# Varying an antibody interface against the SurA PpiC domain

The starting design was an antibody Fv modelled against the PpiC domain of the chaperone SurA from Buchnera aphidicola subsp. Acyrthosiphon pisum. All structures and binding outcomes here were computed, and none was measured.

Target sequence: VTEFYMQHCLIKPSVILTNTEAKKKIFNIYENIKKGIYTFDDAVKNLSDDYYSSNKKGDLGWISKESLGFDLNKKFLILDKNEISEPVKSNWGWHIFKILD

Starting design: VH: EVQLVESGGGLVQPGGSLRLSCAASGFTISEFAMNWVRQAPGKGLEWVGEIADEDTGGTTHYAESVKGRFTISRDDSKNSLYLQMNSLKTEDTAVYYCARDLGGGPYYPGPDDLENPWGQGTTVTVSS VL: DIVMTQTPLSLSVTPGQPASISCKSSQSVSFLLFMDLLNWVLQKPGQSPQRLIYEASKRDSGVPDRFSGSGSGTDFTLKISRVEAEDVGVYYCMQDLQGLTFGQGTKLEIK

Predicted complex (target, then binder):
């Protein structure tokens, strides 16, 4: 109950990709998934900057609400199972989340 | 070059108020999470609070010891961070630092700056 | 409410010898299973603090490779393989998952 089984797609700003560019990229990915151009799983496999989870469909496993920091946990209070989130910014980059349980 | 300069410290009586400023140069302050950290004389570092970057929603969070008394704000037109301190207590006596992006790895929105700077600090003394 | 506990609080080290500092958090500081949001910060005498290690084990730019961080979840260690005179100061571990919480600090001195 205090944990979520989650996946994510991450676009990480860097020395070669500004925050503005990363924001545009993640919103484009979001729109393409919503339009059915490719799936969330496709985006994770081909586009996610989280190389630890990209081979695992973006699996993060069971994540406690306390492990999300101050700002992210509010976003999950209203997200339906198996739906993707709108793009969300954290200190570590831009995310699209999917809650499986 | 990335710089943070704190100002506004001074002597104030218990129950008084003071506003600290942190002027940023070399980067756009709203693109980063910004923090206030303090250090009482002879003591360790203590986090005061944060303001998230604009894309994260610009939300503020505070240490319990200052919640309700201190307010962090940002003025984008002046590229500056502020700490409004009300109802000051003697235990608030410290050097106050502002710091950019203390968590996570280095990343840089814009031209080639990978630094995680701290300011030089401004001293607040609360005594009768 | 994440509490960070450092041991020891003071170290006196002969130059050239190793040093090790432990940091334990009251709860996990892992974000997304992979990102241990544990930092090591050094404050040299008379200076502002500076970050040495982020994400438990990654060195900041310009930090000598004699500094290394390790650990995960709640247990973390900073090691200095060969202490030099310039390494004196107070070392803090700091989590940045929920707010920032510093350990008590470990004062490193040359014997």
């Amino acid at each position: 109950v205090t944990e979520f089984y989650m996946q994510h797609c991450l676009i990480k700003p860097s020395v070669i990709l500004t925050n503005t560019e990363a924001k545009k990229k993640i919103f484009n990915i979001y729109e393409n998934i919503k339009k059915g151009i490719y799936t969330f799983d496709d985006a994770v496999k081909n586009l996610s900057d989280d190389y630890y989870s990209s081979n695992k469909k973006g699996d993060l496993g069971w994540i406690s609400k306390e492990s999300l920091g101050f700002d992210l946990n509010k976003k999950f209070l209203i997200l339906d199972k198996n739906e993707i989130s709108e793009p969300v910014k954290s200190n570590w980059g831009w995310h699209i989340f999917k809650i499986l349980d | 070059e990335v710089q943070l300069v704190e100002s506004g410290g001074g002597l104030v009586q218990p129950g008084g108020s003071l506003r600290l400023s942190c002027a940023a140069s070399g980067f756009t302050i709203s693109e980063f999470a910004m923090n206030w950290v303090r250090q009482a004389p002879g003591k360790g570092l203590e986090w005061v609070g944060e303001i998230a970057d604009e894309d994260t929603g610009g939300t503020t969070h505070y240490a319990e010891s200052v919640k309700g008394r201190f307010t962090i704000s940002r003025d984008d037109s002046k590229n500056s961070l502020y700490l409004q301190m009300n109802s000051l207590k003697t235990e608030d006596t410290a050097v106050y630092y502002c710091a950019r992006d203390l968590g996570g790895g280095p990343y840089y929105p814009g031209p080639d700056d990978l630094e995680n700077p701290w300011g030089q600090g401004t001293t607040v003394t609360v005594s009768s | 409410d994440i509490v960070m506990t450092q041991t020891p609080l003071s170290l006196s080290v002969t130059p050239g010898q190793p040093a090790s500092i432990s940091c334990k958090s009251s709860q996990s500081v892992s974000f997304l299973l992979f990102m241990d949001l544990l930092n090591w910060v050094l404050q040299k005498p008379g200076q502002s603090p500076q970050r040495l290690i982020y994400e438990a084990s990654k060195r900041d730019s310009g930090v000598p490779d004699r500094f290394s961080g390790s650990g995960s979840g709640t247990d973390f260690t900073l090691k200095i393989s060969r202490v030099e005179a310039e390494d004196v100061g107070v070392y803090y571990c700091m989590q940045d998952l929920q707010g920032l919480t510093f350990g008590q600090g470990t004062k490193l001195e040359i014997k």

Residues are numbered sequentially along each chain. In CDR-L1, light-chain F31 through M35 formed a hydrophobic stretch against target Y52, L60, L68, L72 and W92, while CDR-L3 lay along target E66 to F70. Heavy-chain D53 and D55, in CDR-H2, formed salt bridges with target K89 and K23, respectively, and heavy-chain W47, E50 and H61 gathered around target F70.

## The light-chain loops

Trial 1 tested light-chain Q98N, and predicted affinity was essentially unchanged. The shorter amide hydrogen-bonded to the target backbone at F70 instead of E66 and stayed against target G69 and F70, apparently an even exchange. The starting design remained the current lead.

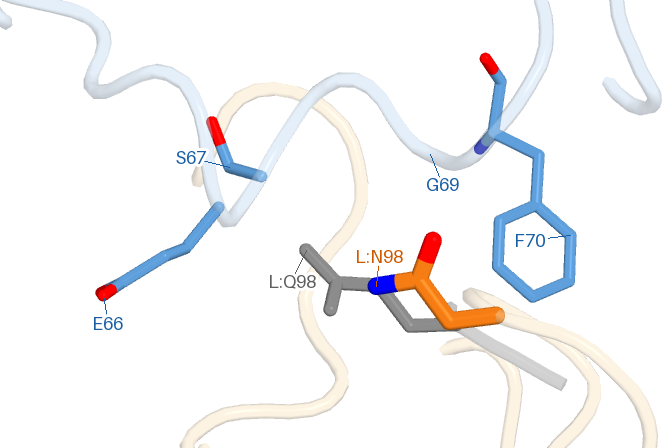
Light-chain Q98N, with the old side chain in gray, the new one in orange, and target E66, S67, G69 and F70 in blue. Here and below, any dashes link polar atoms that lie close in one sampled model; some don't hold up in repeat predictions, and the text doesn't count them.

Light-chain Q27K, in trial 2, performed on a par with the current lead in silico and was not kept. The glutamine had only grazed target E66, and the lysine found no lasting partner despite its complementary charge.

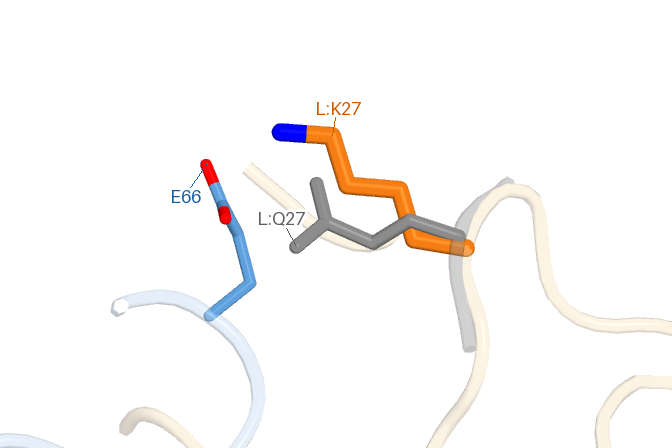
Light-chain Q27K, shown with target E66.

In trial 3, light-chain F34R increased predicted affinity. The phenylalanine had rested against target Y52 and L60. Arginine kept the L60 contact, reached target W92 and hydrogen-bonded to the backbone of target D59. Its long stem and polar tip plausibly suited a surface that mixes hydrophobic side chains with exposed backbone. Heavy-chain H61 also gained a hydrogen bond to target D71. This variant became the current lead.

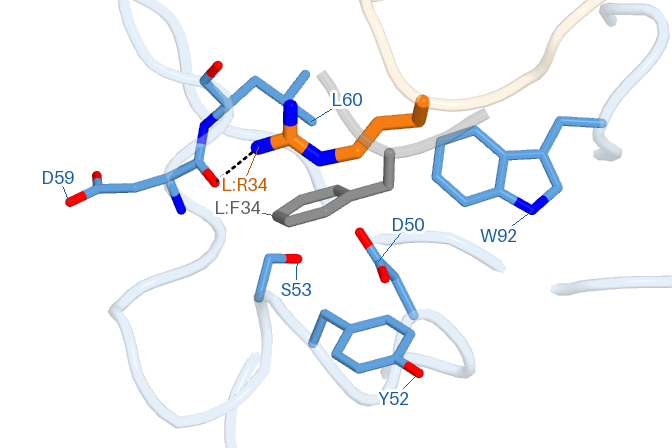
Light-chain F34R among target Y52, D59, L60 and W92.

## CDR-H3 and CDR-L1

Trial 4 combined heavy-chain D101T/light-chain M35R, with no appreciable change in predicted affinity. The threonine just brushed target N91, whereas the aspartate had lacked a stable contact. The arginine preserved methionine's packing against target W92 and added a hydrogen bond to the target N91 backbone. Losses elsewhere, including the bond from heavy-chain H61 to target D71, may have offset this. Neither mutation was retained.

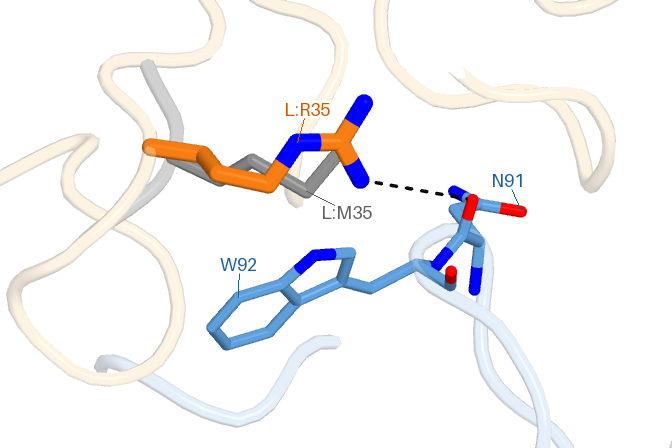
Light-chain M35R beside target N91 and W92.

The pair in trial 5, heavy-chain P109D/light-chain L33E, outperformed the current lead in silico. Proline had only skimmed target T18, while aspartate hydrogen-bonded to the backbone of target N19. On the light chain, leucine's packing against target I63 gave way to a hydrogen bond from glutamate to the target S64 backbone, although light-chain R34 lost its bond to target D59. Carboxylates are good partners for exposed backbone NH groups, so either mutation could have contributed. Both were carried forward.

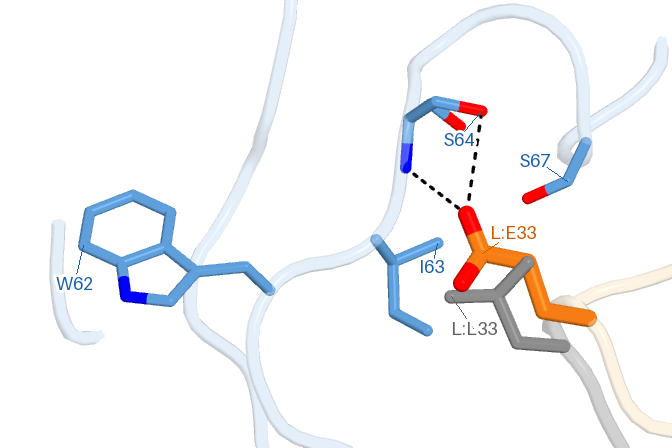
Light-chain L33E with target W62, I63, S64 and S67.

Heavy-chain D109Y, in trial 6, probably decreased predicted affinity. Tyrosine gave up the hydrogen bond to the target N19 backbone and made no consistent contact in return. This suggested that a small acceptor fitted the site better than a bulky ring, though light-chain R34 also lost its hold on target L60. The aspartate stayed.

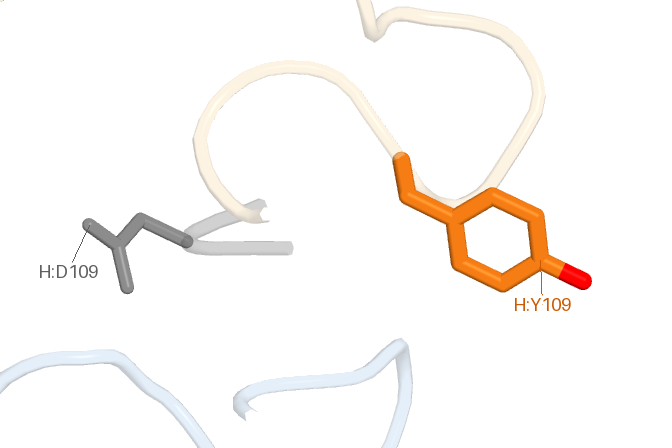
Heavy-chain D109Y, with the old binder laid onto the new pose.

## CDR-L1 and CDR-L3

With light-chain M35I/D96A in trial 7, predicted affinity held steady. Isoleucine kept methionine's contact with target W92 but not with target N91, and alanine, like the aspartate before it, scarcely reached N91. Heavy-chain G103 gained a backbone hydrogen bond to that asparagine, perhaps compensating. The pair was set aside.

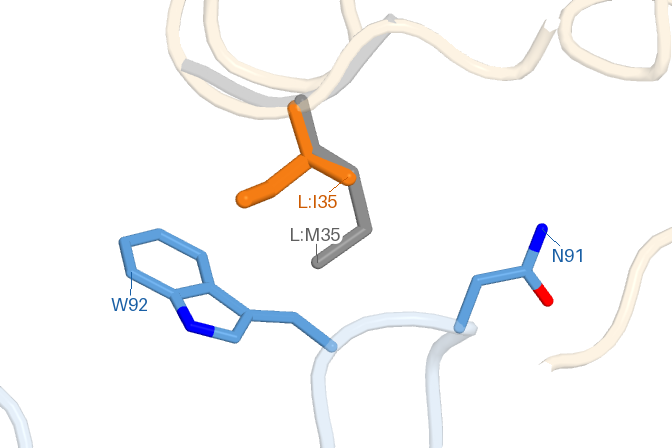
Light-chain M35I next to target N91 and W92.

Trial 8 introduced light-chain S30L, which underperformed in silico and was dropped. Serine and leucine both made only marginal contact with target S67, so the local contacts did not explain the result. Farther away, heavy-chain E50 came near the like-charged target D71, a possible cost.

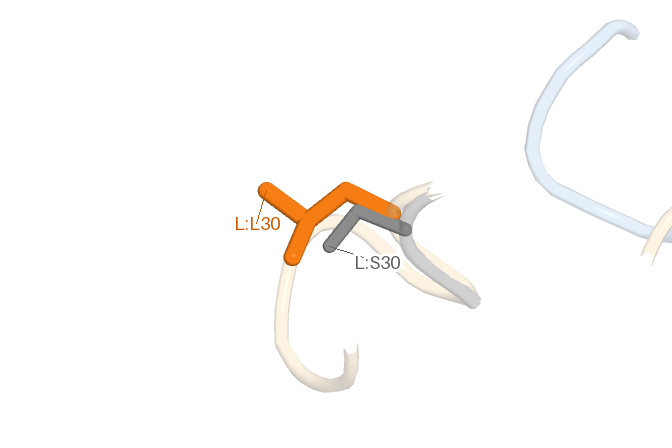
The old and new side chains of light-chain S30L.

In trial 9, light-chain D96S/Q98N raised predicted affinity. Serine lost the aspartate's faint contact with target N91, while asparagine again moved the backbone hydrogen bond from target E66 to F70 and lay against target G69 and F70. Across the interface, heavy-chain Y107 gained a backbone-to-backbone hydrogen bond with target N19 and contact with target K89, and heavy-chain D109 bonded to target T18.

Closer engagement of CDR-H3 may account for the gain. Q98N alone had been neutral in the starting design and D96S was never tested alone, so neither could take sole credit. The double mutant became the current lead.

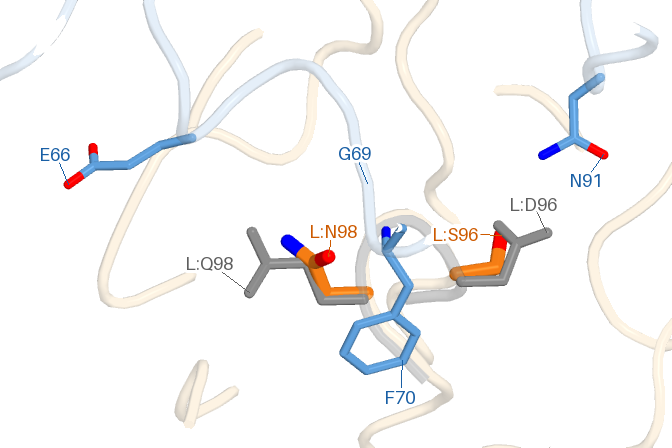
Light-chain D96S/Q98N with target E66, G69, F70 and N91.

Trial 10 tested light-chain M35I by itself, and it roughly matched the current lead in silico. Once more the side chain held target W92 and released target N91, which gained a hydrogen bond from light-chain E55. Covering the tryptophan seemed to be enough at this position. Methionine was retained.

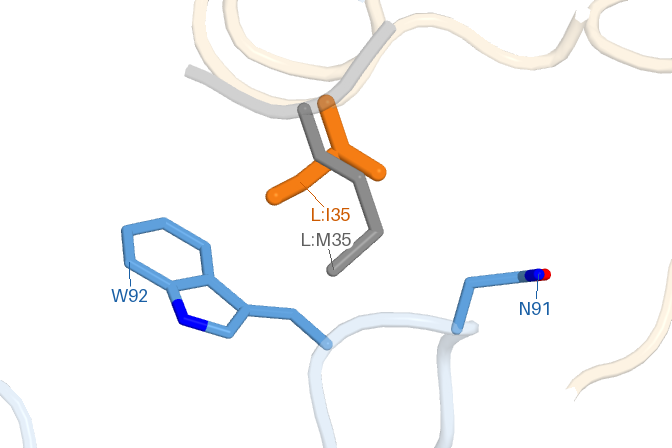
Light-chain M35I, drawn with target N91 and W92.

Light-chain L32S, in trial 11, decreased predicted affinity sharply. Leucine had nestled against target W92 and F97 while its backbone hydrogen-bonded to that of target S67. Serine touched target L60 instead, the binder shifted its pose, and heavy-chain Y107 lost its backbone bond with target N19. The leucine likely served as a hydrophobic anchor on the two aromatic rings, a role that a small polar side chain could not fill. The mutation was discarded.

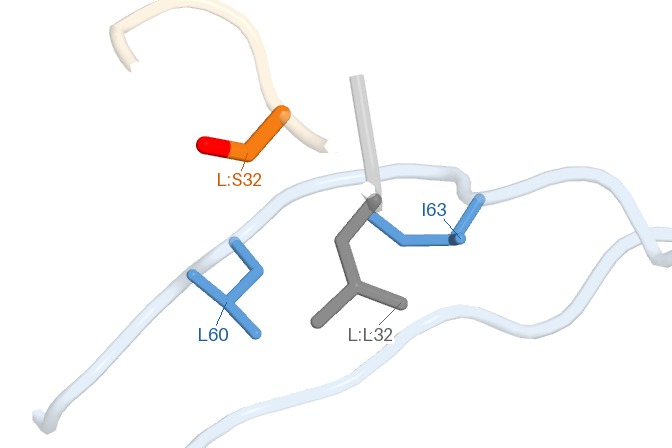
Light-chain L32S with target L60 and I63, the old binder laid onto the new pose.

## The heavy-chain loops and their light-chain neighbours

In trial 12, heavy-chain D55Q left predicted affinity about where it was. Aspartate had formed a salt bridge with target K23 and touched target W94, whereas glutamine lay against K23 and hydrogen-bonded to it. The salt bridge between heavy-chain D53 and target K89 also disappeared, suggesting that these charge pairs added little over neutral contacts. The current lead was unchanged.

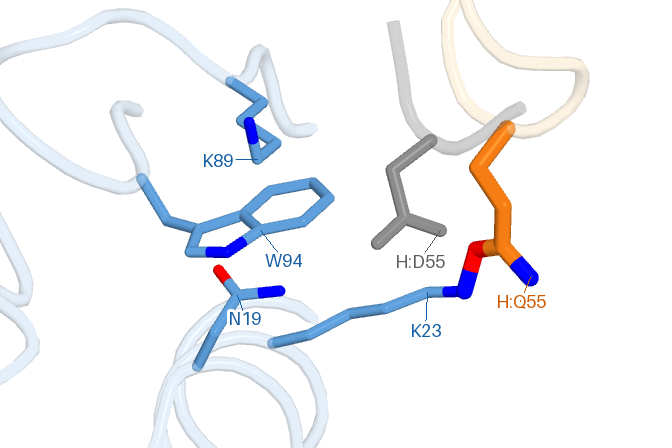
Heavy-chain D55Q among target N19, K23, K89 and W94.

Heavy-chain Y108V/light-chain L97H, in trial 13, underperformed the current lead in silico. The tyrosine had spread across target P13, S14 and V15, while the smaller valine met target N19 through packing and a backbone hydrogen bond. Histidine kept leucine's contact with target S67 and added a bond to the target E66 backbone. Heavy-chain Y107 and D109 lost their respective bonds to target N19 and T18. Rearrangement of CDR-H3 was a plausible cause, but the two mutations were not separated, and neither was kept.

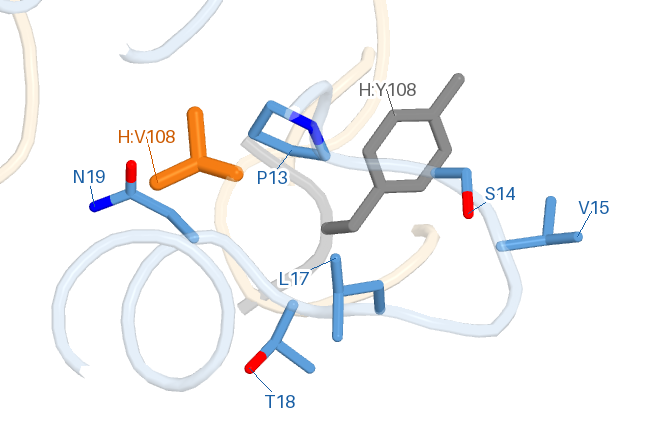
Heavy-chain Y108V along target P13, S14, V15 and N19.

Trial 14, light-chain F31L, made little difference to predicted affinity. Phenylalanine had contacted target L68, L72 and S90, and leucine contacted target L68 and N91. A hydrophobic side chain against L68 appeared sufficient without an aromatic ring. Heavy-chain Y107 lost its backbone bond with target N19 here too, so that bond alone was unlikely to decide an outcome. Phenylalanine stayed in place.

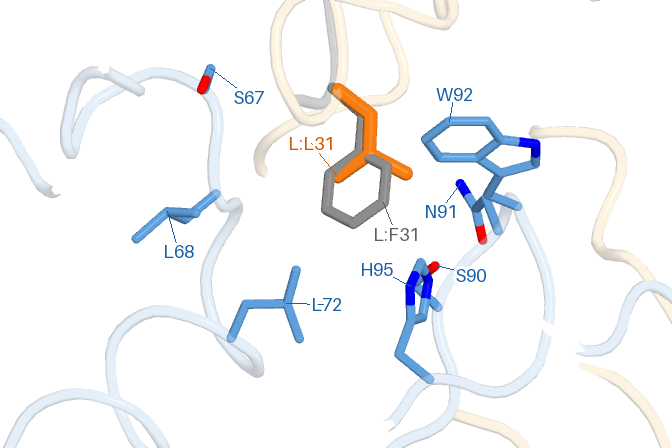
Light-chain F31L with target L68, L72, S90 and N91.

With heavy-chain E50M in trial 15, predicted affinity decreased. Glutamate had only glanced off target F70 in the current lead, and methionine made no persistent contact, so direct interactions explained little. The effect may have been indirect, since heavy-chain Y107 traded target N19 and K89 for N91, and heavy-chain Y108 lost target P13. The mutation was not adopted.

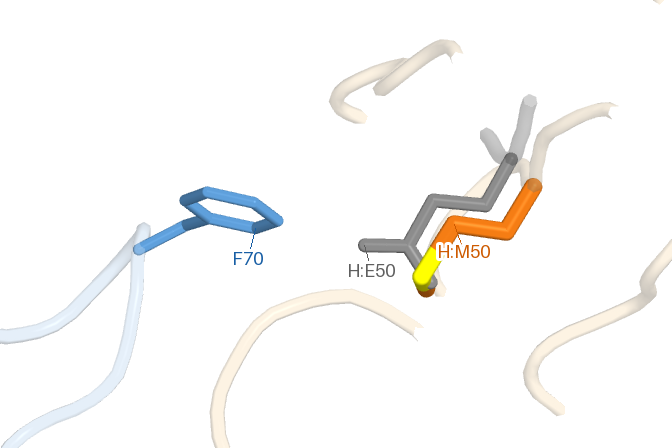
Heavy-chain E50M, shown with target F70.

## The whole interface

The best design overall came from trial 9 and carried heavy-chain P109D with light-chain L33E/F34R/D96S/Q98N. It far outperformed the starting design in silico, and its interface was predicted with confidence.

Final design: VH: EVQLVESGGGLVQPGGSLRLSCAASGFTISEFAMNWVRQAPGKGLEWVGEIADEDTGGTTHYAESVKGRFTISRDDSKNSLYLQMNSLKTEDTAVYYCARDLGGGPYYDGPDDLENPWGQGTTVTVSS VL: DIVMTQTPLSLSVTPGQPASISCKSSQSVSFLERMDLLNWVLQKPGQSPQRLIYEASKRDSGVPDRFSGSGSGTDFTLKISRVEAEDVGVYYCMQSLNGLTFGQGTKLEIK

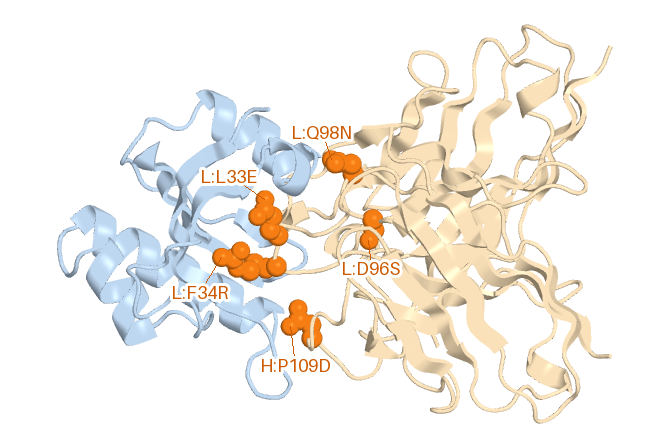
The final complex, with the target in pale blue, the binder in pale orange and the side chains that differ from the start as orange spheres.

The predictions favored a hydrophobic anchor bordered by polar groups that reach the target backbone. The clearest need was at light-chain position 32, where leucine sat against target W92 and F97. Light-chain positions 31 and 35 were more tolerant, with the accepted side chains still covering target L68 and W92, respectively. At light-chain position 34, arginine was preferred to phenylalanine and combined packing with a backbone hydrogen bond, finally to target L60.

Three more backbone partners arrived in favorable pairs of mutations: light-chain E33 at target S64, light-chain N98 at target F70, and heavy-chain D109 at target N19 and T20. Beside that aspartate, the preferred design kept heavy-chain Y107 against target N19 and K89, and the broad ring of heavy-chain Y108 across target P13 to V15. At heavy-chain position 55, either an acid or an amide served as the partner for target K23.

The predictions argued most strongly against a small polar residue at light-chain position 32. They also disfavored light-chain S30L, heavy-chain E50M, the heavy-chain Y108V/light-chain L97H pair and probably heavy-chain D109Y. Positions with little direct contact were therefore not always free to vary, and added hydrophobic bulk was best avoided where it had no target surface to cover.